Interviewer: The target is an orphan protein from Pseudoalteromonas tunicata: MKKTDKKMNTAVIKQLNALCDELTFTLTGFRYVSHTLEAKSTQYAITVLLYFDTPENKDAAQLKKGEIVALIQSLLLPTGLTVNEKEIKWLIE

The starting antibody Fv, numbered sequentially along each chain, is: VH: DVKLVESGGGLVKLGGSLKLSCAASGFDFSDSRMSWVRQTPEKRLELVAVISSLALNTYYPDTVKGRFTISRDNAQNTLYLQMSSLKSEDTALYYCARVETQEIQGIDYWGQGTTLTVSS VL: DVVMTQTPLSLPVSLGDQASISCRSSQSLLDSGGETYLHWYLQKPGQSPKLLIYKVSNRFSGVPDRFSGSGSGTDFTLKISRVEAEDLGVYFCSQSDGVYATFGGGTKLEIK

Structure prediction before any mutation:
């Protein structure tokens, strides 16, 4: 991983740690967040992975999808990454 | 090493107000959930308030809701508890505490505490 | 509210004895993901509480192996296989989901 890729990934991790704490506060059954970051030419493609304990709790959290997507977008704005619903995966641990 | 140092306790009359502070060091404060827990003169432990790392979410039990406000300054690594409309049952030793949220989902480190005494 | 009830309130022992402390919750602590967030704290004389055991049976960093925890559902036990002088103090059980938490009334471990 290039130095610039590692610096970008470190910046993303810091923002997602804060997201994790906010989501574990309000979302029943939420466990943790992870991501993938792929360098493509002069830009990055990100996927954000949200992990839940049960399908029922995952489905309940998706009722708040708009708020969660907006929070992720806000936290990642300083990094310049674009994240929409398609880049967010809702998974079972 | 995780270090939490509370200050600002004292003697306050019924109905009064007081603001507690907690200086945090030895960990990334801005990534950490924080709480206040009090220990009554009878030695019972009671959760007082919880705040998320970005302060977007707070929790208060009914006993203090509307009277106490938890807040944080992530630039100064400081946690606060603003207390108002104080009652005799608020007399306690107040602890600043870090909440671990990945594996434990509970308090892993406590400060030394600061004492609030509410007098008539 | 989840009420945590500890017994006994006071446990006099001789050094080297085995000690056993009970904690009972007013409702099952088994969560939807199969986890139980039941924790034990020790408050030594003149000190703040310190985490001892988390999630029923896991020893926190630096906790000697003479401490063990067990239980499920609503009934939990902390055992000390051979009590040492530094083990004296008040033991609290607690349930938590990382936001809401309640504590037992405490068990004072003291010398006969």
């Amino acid at each position: 991983m290039k130095k610039t890729d590692k610096k970008m990934n470190t910046a993303v991790i810091k923002q997602l740690n804060a997201l994790c704490d906010e989501l574990t506060f309000t979302l029943t059954g939420f466990r943790y967040v992870s991501h993938t970051l792929e360098a493509k030419s002069t830009q990055y493609a990100i996927t954000v992975l949200l992990y839940f304990d049960t399908p029922e709790n995952k489905d309940a959290a998706q009722l708040k999808k708009g708020e969660i997507v907006a929070l992720i977008q806000s936290l990642l704005l300083p990094t310049g990454l674009t994240v929409n619903e398609k880049e967010i995966k809702w998974l079972i641990e | 090493d995780v270090k939490l140092v509370e200050s600002g306790g004292g003697l306050v009359k019924l109905g009064g107000s007081l603001k507690l502070s907690c200086a945090a060091s030895g960990f990334d404060f801005s990534d950490s959930r924080m709480s206040w827990v009090r220990q009554t003169p009878e030695k019972r432990l009671e959760l007082v308030a919880v705040i998320s790392s970005l302060a977007l979410n707070t929790y208060y039990p009914d006993t203090v809701k509307g009277r106490f406000t938890i807040s944080r300054d992530n630039a100064q690594n400081t946690l606060y508890l603003q207390m108002s409309s104080l009652k005799s049952e608020d007399t306690a030793l107040y602890y600043c505490a870090r909440v671990e949220t990945q594996e434990i989902q509970g308090i892993d480190y406590w400060g030394q505490g600061t004492t609030l005494t509410v007098s008539s | 509210d989840v009420v945590m009830t500890q017994t006994p309130l006071s446990l006099p022992v001789s050094l080297g004895d085995q000690a056993s402390i009970s904690c009972r919750s007013s409702q099952s602590l088994l969560d939807s993901g199969g986890e139980t967030y039941l924790h034990w704290y020790l408050q030594k004389p003149g000190q703040s509480p310190k985490l001892l055991i988390y999630k029923v049976s896991n020893r926190f960093s630096g906790v000697p192996d003479r401490f063990s925890g067990s239980g499920s559902g609503t009934d939990f036990t902390l055992k000390i296989s051979r009590v040492e002088a530094e083990d004296l103090g008040v033991y609290f059980c607690s349930q938590s989901d990382g936001v809401y938490a309640t504590f037992g009334g405490g068990t004072k471990l003291e010398i006969k």

Designer: All structures and binding outcomes here are computed predictions, not measurements.

Interviewer: The first trial is VH p.Arg33His, in CDR-H1. The arginine forms a salt bridge with target Asp21, hydrogen-bonds to its backbone and to Thr24, and rests against Phe25. What consequence does that have for binding?

Designer: Predicted binding becomes far weaker, and no reliable pose emerges. Histidine, shorter and mostly uncharged, probably cannot replace that salt bridge.

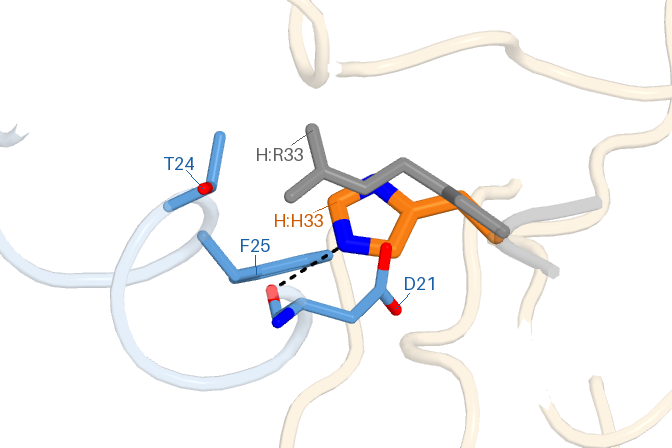
VH p.Arg33His near target Asp21, Thr24 and Phe25, with the old side chain gray, the new one orange and the target blue. In every panel, a dashed line is a polar contact in that particular model; some don't hold up in repeat predictions, and the text doesn't count them.

Interviewer: What verdict would you give VH p.Leu54Thr/p.Leu56Thr, in CDR-H2? Both leucines lie against target Glu22; VH Leu54 also meets Ala18 and hydrogen-bonds to Glu22 through its backbone.

Designer: Unfavourable; predicted binding goes down. VH Thr54 adds hydrogen bonding to Glu22 but loses the packing, and VH Thr56 only grazes Glu22. Lost nonpolar coverage may be the cost, though neither mutation is isolated.

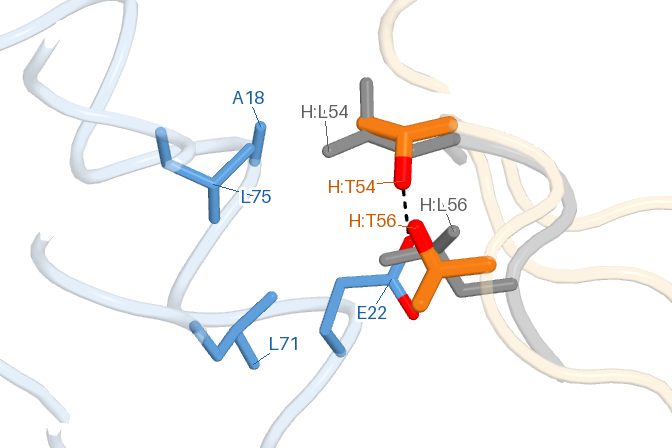
VH p.Leu54Thr/p.Leu56Thr near target Ala18, Glu22, Leu71 and Leu75.

Interviewer: VH Ser53, in CDR-H2, touches target Asp21 and hydrogen-bonds to it through side chain and backbone. What's the effect of p.Ser53Tyr?

Designer: Positive, as predicted, making this the running best. Tyrosine keeps the backbone bond and lies against Asp21 and Ala18. VH Asn57 gains a backbone bond to Glu22, while VH Arg33 loses hydrogen bonds and VH Leu54 its packing on Ala18. These trades don't clearly explain the gain.

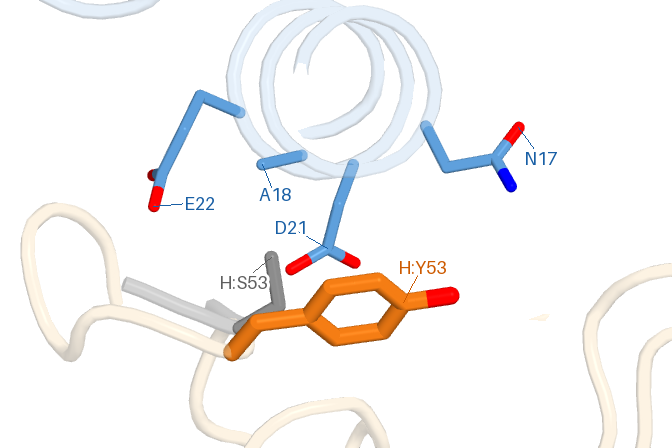
VH p.Ser53Tyr near target Asn17, Ala18, Asp21 and Glu22.

Interviewer: VH Val50, in CDR-H2, sits against target Phe25. What follows from p.Val50Gly?

Designer: Much weaker predicted binding, with no dependable pose. Removing the side chain may leave a gap beside the ring or loosen the binder's backbone.

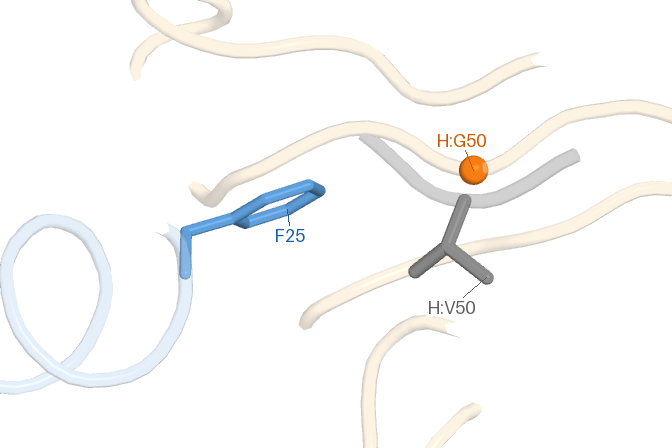
VH p.Val50Gly near target Phe25.

Interviewer: Your verdict on VH p.Leu56Arg, where leucine leans on target Glu22?

Designer: Neutral; predicted binding is about flat, so leucine stays. Arginine still covers Glu22, reaches target Leu71 and hydrogen-bonds to Ser74. Its long stem probably substitutes for leucine.

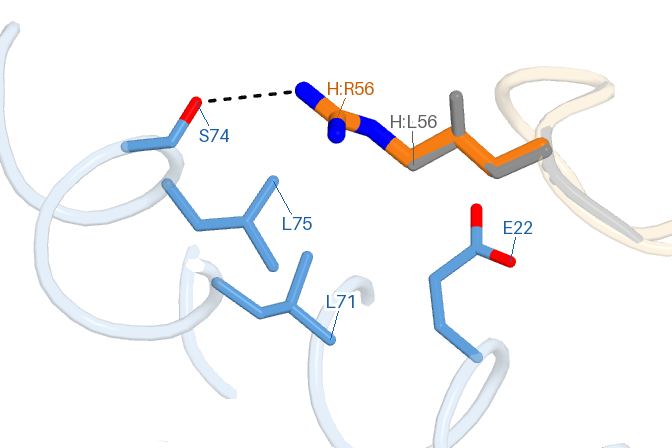
VH p.Leu56Arg near target Glu22, Leu71, Ser74 and Leu75.

Interviewer: And the effect of VH p.Asp31Leu/p.Ala55Thr? The CDR-H1 aspartate grazes target Lys14, and the CDR-H2 alanine grazes Glu22.

Designer: Negative, in the prediction. VH Leu31 finds no lasting contact, while VH Thr55 touches and hydrogen-bonds to Glu22. VH Arg33 and Leu54 regain contacts, but VH Tyr53 and Asn57 lose backbone bonds and VH Leu56 slips off Glu22. The loop may be displaced, though neither mutation can be singled out.

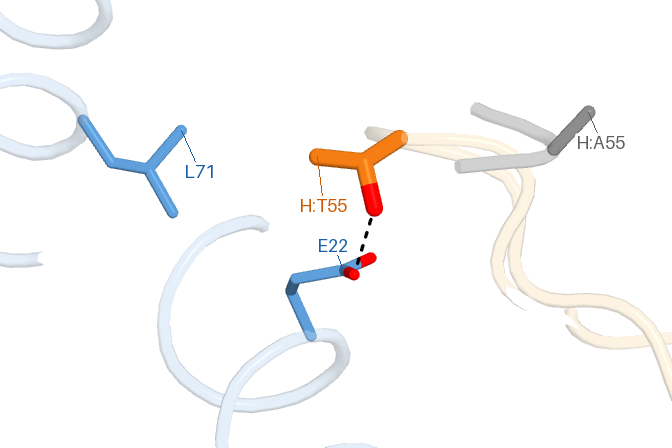
VH p.Ala55Thr near target Glu22 and Leu71, with the old binder laid onto the new pose.

Interviewer: In the running best, VH Leu54 only brushes target Ala18, Glu22 and Leu75. What does p.Leu54Lys do to binding?

Designer: Predicted binding is essentially unchanged, and leucine is retained. Lysine settles against Ala18 and Leu75, suggesting that another long side chain can serve here.

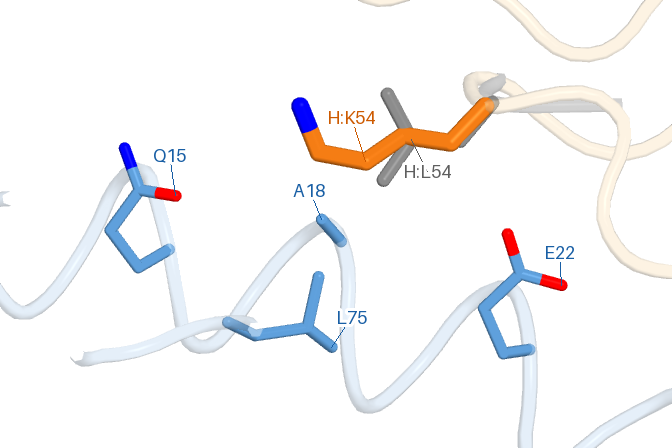
VH p.Leu54Lys near target Gln15, Ala18, Glu22 and Leu75.

Interviewer: How would you judge VH p.Leu56Met, again replacing the leucine against target Glu22?

Designer: Neutral; modelled binding stays about level, so it isn't kept. Methionine contacts Glu22 and Leu71. As with arginine, reaching further seems to add little.

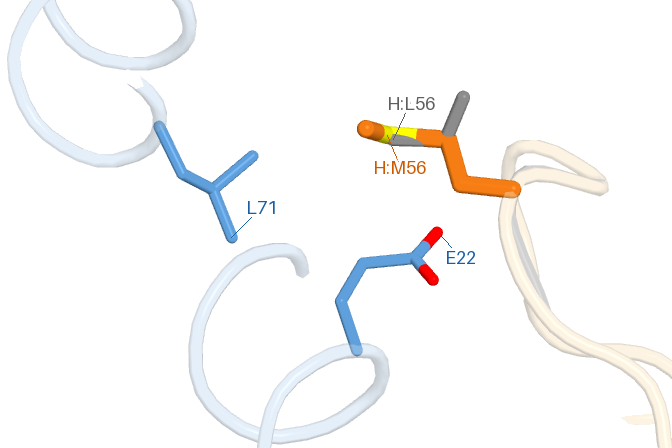
VH p.Leu56Met near target Glu22 and Leu71.

Interviewer: VH Asn57, in CDR-H2, hydrogen-bonds to target Glu22 through backbone and side chain, and touches Phe25. p.Asn57Lys?

Designer: Negative, with a large predicted drop. Lysine lies against Phe25 and Thr26 but loses the bonds to Glu22. VH Arg33 and Leu54 recover contacts, while VH Tyr53 leaves Ala18 and VL Asp31 loses a salt bridge to target Arg31. Glu22 seems to need a well-placed hydrogen-bond partner more than an opposite charge.

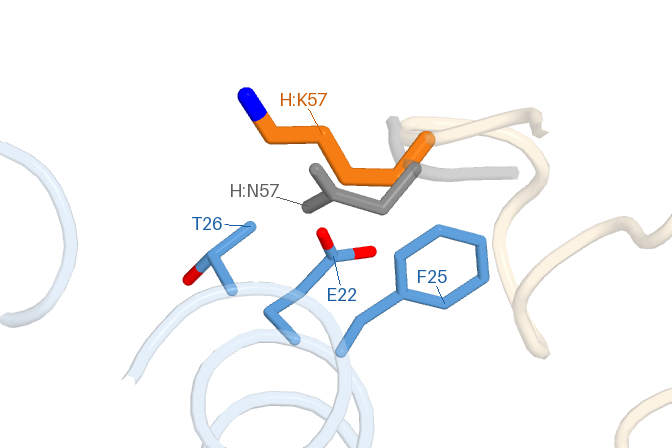
VH p.Asn57Lys near target Glu22, Phe25 and Thr26.

Interviewer: What consequence does VH p.Val50Ala have, where valine meets target Phe25?

Designer: Hardly any is predicted, and valine stays. Alanine still touches Phe25, while VH Asn57 picks up target Thr26 and VL Val99 picks up Thr24. Unlike glycine, a methyl group appears to suffice.

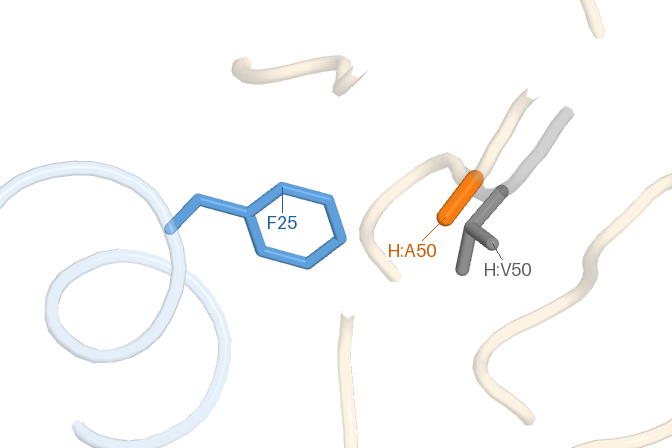
VH p.Val50Ala near target Phe25.

Interviewer: VH Tyr53 covers target Ala18 and Asp21, with a backbone bond to the latter. Your verdict on p.Tyr53Asn?

Designer: Neutral; predicted binding is roughly flat, so tyrosine remains. Asparagine keeps the backbone bond and packing at Asp21. VH Arg33 regains hydrogen bonds and VH Leu54 takes over Ala18, while VH Asn57 loses its backbone bond. The aromatic ring therefore looks dispensable.

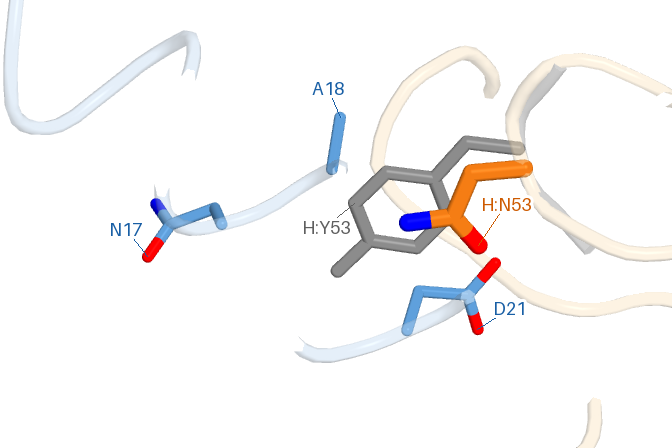
VH p.Tyr53Asn near target Asn17, Ala18 and Asp21.

Interviewer: What's the effect of VH p.Leu56Met/p.Asn57Leu? The leucine rests on target Glu22; the asparagine hydrogen-bonds to Glu22 and touches Phe25.

Designer: Strongly negative in the prediction, with no trustworthy pose. Methionine alone is tolerated, which points to VH Leu57, whose side chain cannot hydrogen-bond to Glu22.

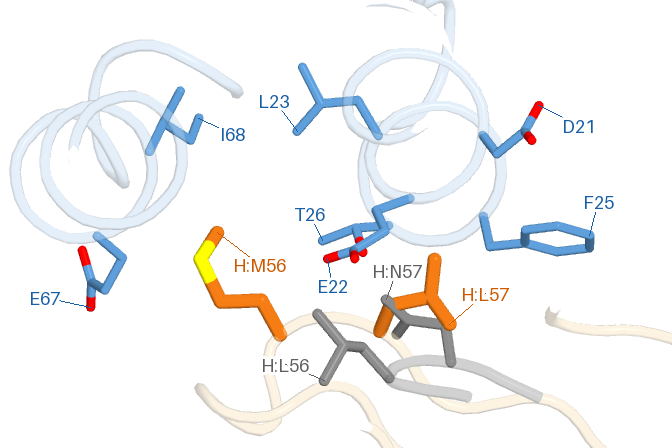
VH p.Leu56Met/p.Asn57Leu near target residues including Glu22, Phe25 and Thr26.

Interviewer: VH Ser52, in CDR-H2, hydrogen-bonds to target Glu22 and nestles against Phe25. What happens with p.Ser52His?

Designer: Predicted binding becomes far weaker, and the pose is uncertain. Histidine is probably too bulky for the space between those residues.

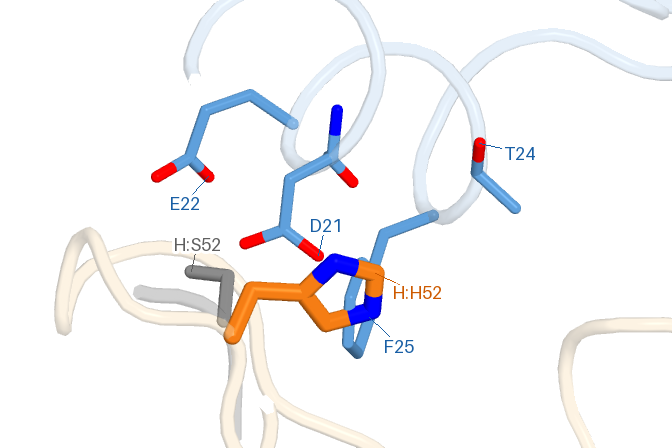
VH p.Ser52His near target Asp21, Glu22, Thr24 and Phe25, with the variant laid onto the earlier design's pose.

Interviewer: VL Ala101, in CDR-L3, makes no stable contact with the target. What's your verdict on p.Ala101Tyr?

Designer: Favourable; predicted binding goes up, and this becomes the running best. Tyrosine makes no stable contact either, but VL Gly33 gains a backbone bond to target Glu93, and VL Val99 meets Thr24. The benefit is presumably indirect, perhaps through loop positioning.

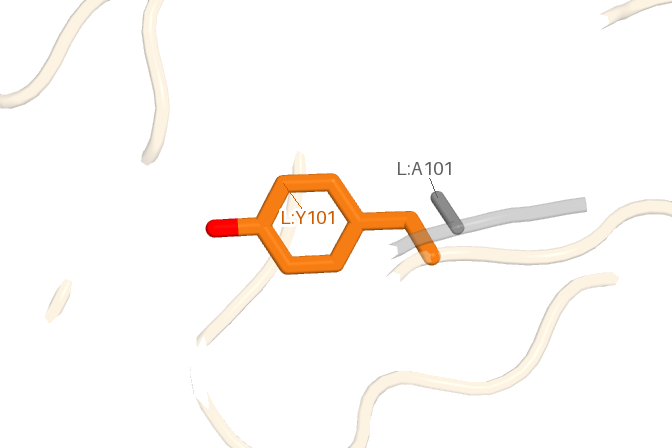
VL p.Ala101Tyr, with no target residue close enough to be drawn.

Interviewer: Now VH p.Tyr53Met/VL p.Gly98Lys. The tyrosine covers target Ala18 and Asp21, with a backbone bond to Asp21; the CDR-L3 glycine skims Thr24. The effect?

Designer: Positive, by prediction, and both mutations join the running best. VH Met53 keeps the bond and packing at Asp21. VL Lys98 lies along Thr24 and hydrogen-bonds to target Phe30's backbone. VH Asp28 gains a salt bridge to Lys14, and VH Leu54 engages Ala18 and Glu22. VH Tyr59 leaves Phe25, however, and VL Ser32 leaves target Asp53 and Glu93. Lysine's reach may help, but the mutations' contributions can't be separated.

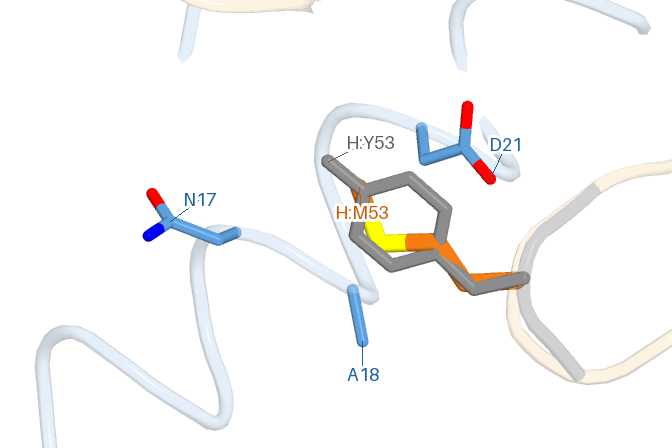
VH p.Tyr53Met near target Asn17, Ala18 and Asp21.

Interviewer: VH Asp31 makes only glancing contact with target Lys14. What consequence does p.Asp31Gly have?

Designer: Essentially none for predicted binding, so aspartate stays. Glycine has no lasting target contact, suggesting this side chain contributes little.

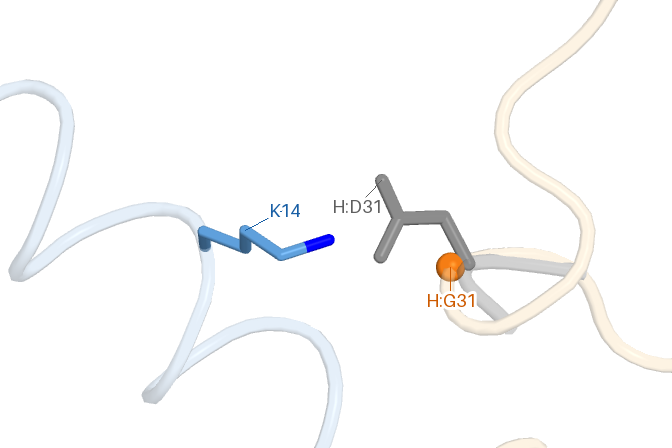
VH p.Asp31Gly near target Lys14.

Interviewer: Which design is best overall?

Designer: The one carrying VH p.Ser53Met and VL p.Gly98Lys/p.Ala101Tyr, predicted to bind far better than the start, with a confidently modelled interface: VH: DVKLVESGGGLVKLGGSLKLSCAASGFDFSDSRMSWVRQTPEKRLELVAVISMLALNTYYPDTVKGRFTISRDNAQNTLYLQMSSLKSEDTALYYCARVETQEIQGIDYWGQGTTLTVSS VL: DVVMTQTPLSLPVSLGDQASISCRSSQSLLDSGGETYLHWYLQKPGQSPKLLIYKVSNRFSGVPDRFSGSGSGTDFTLKISRVEAEDLGVYFCSQSDKVYYTFGGGTKLEIK

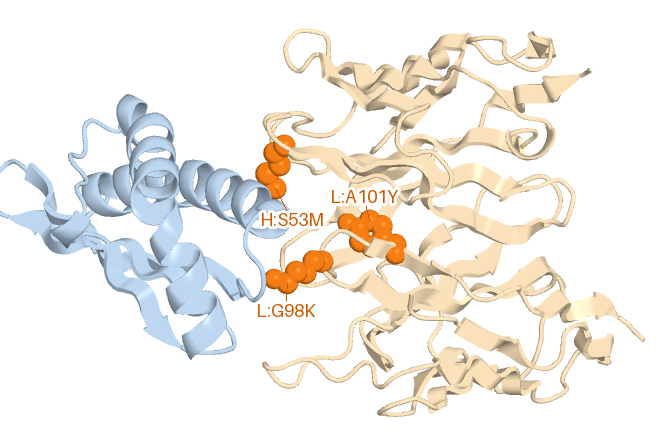
The final complex, target pale blue and binder pale orange, with side chains that differ from the start as orange spheres.

Interviewer: What does this target want from a binder?

Designer: The predictions favour a close fit around its helical Asp21, Glu22 and Phe25. That means arginine at VH 33 to pair with Asp21, and compact hydrogen-bonding residues, VH Ser52 and Asn57, for Glu22. Phe25 is flanked by these, by VL Val99 and by a small nonpolar side chain at VH 50.

Long side chains suit VH 54 and 56, while VH 53 accepts varied ones and keeps its backbone bond to Asp21. In CDR-L3, the predictions favour VL Tyr101 and, at least alongside VH Met53, VL Lys98. At the edges, VH Asp28 pairs with target Lys14, and VL Asp31 with target Arg31, though neither is tested by mutation.

Avoid histidine at VH 33 or 52, glycine at VH 50, lysine or leucine at VH 57, and the pairs VH p.Leu54Thr/p.Leu56Thr and p.Asp31Leu/p.Ala55Thr. Extra peripheral contacts do not by themselves raise predicted binding.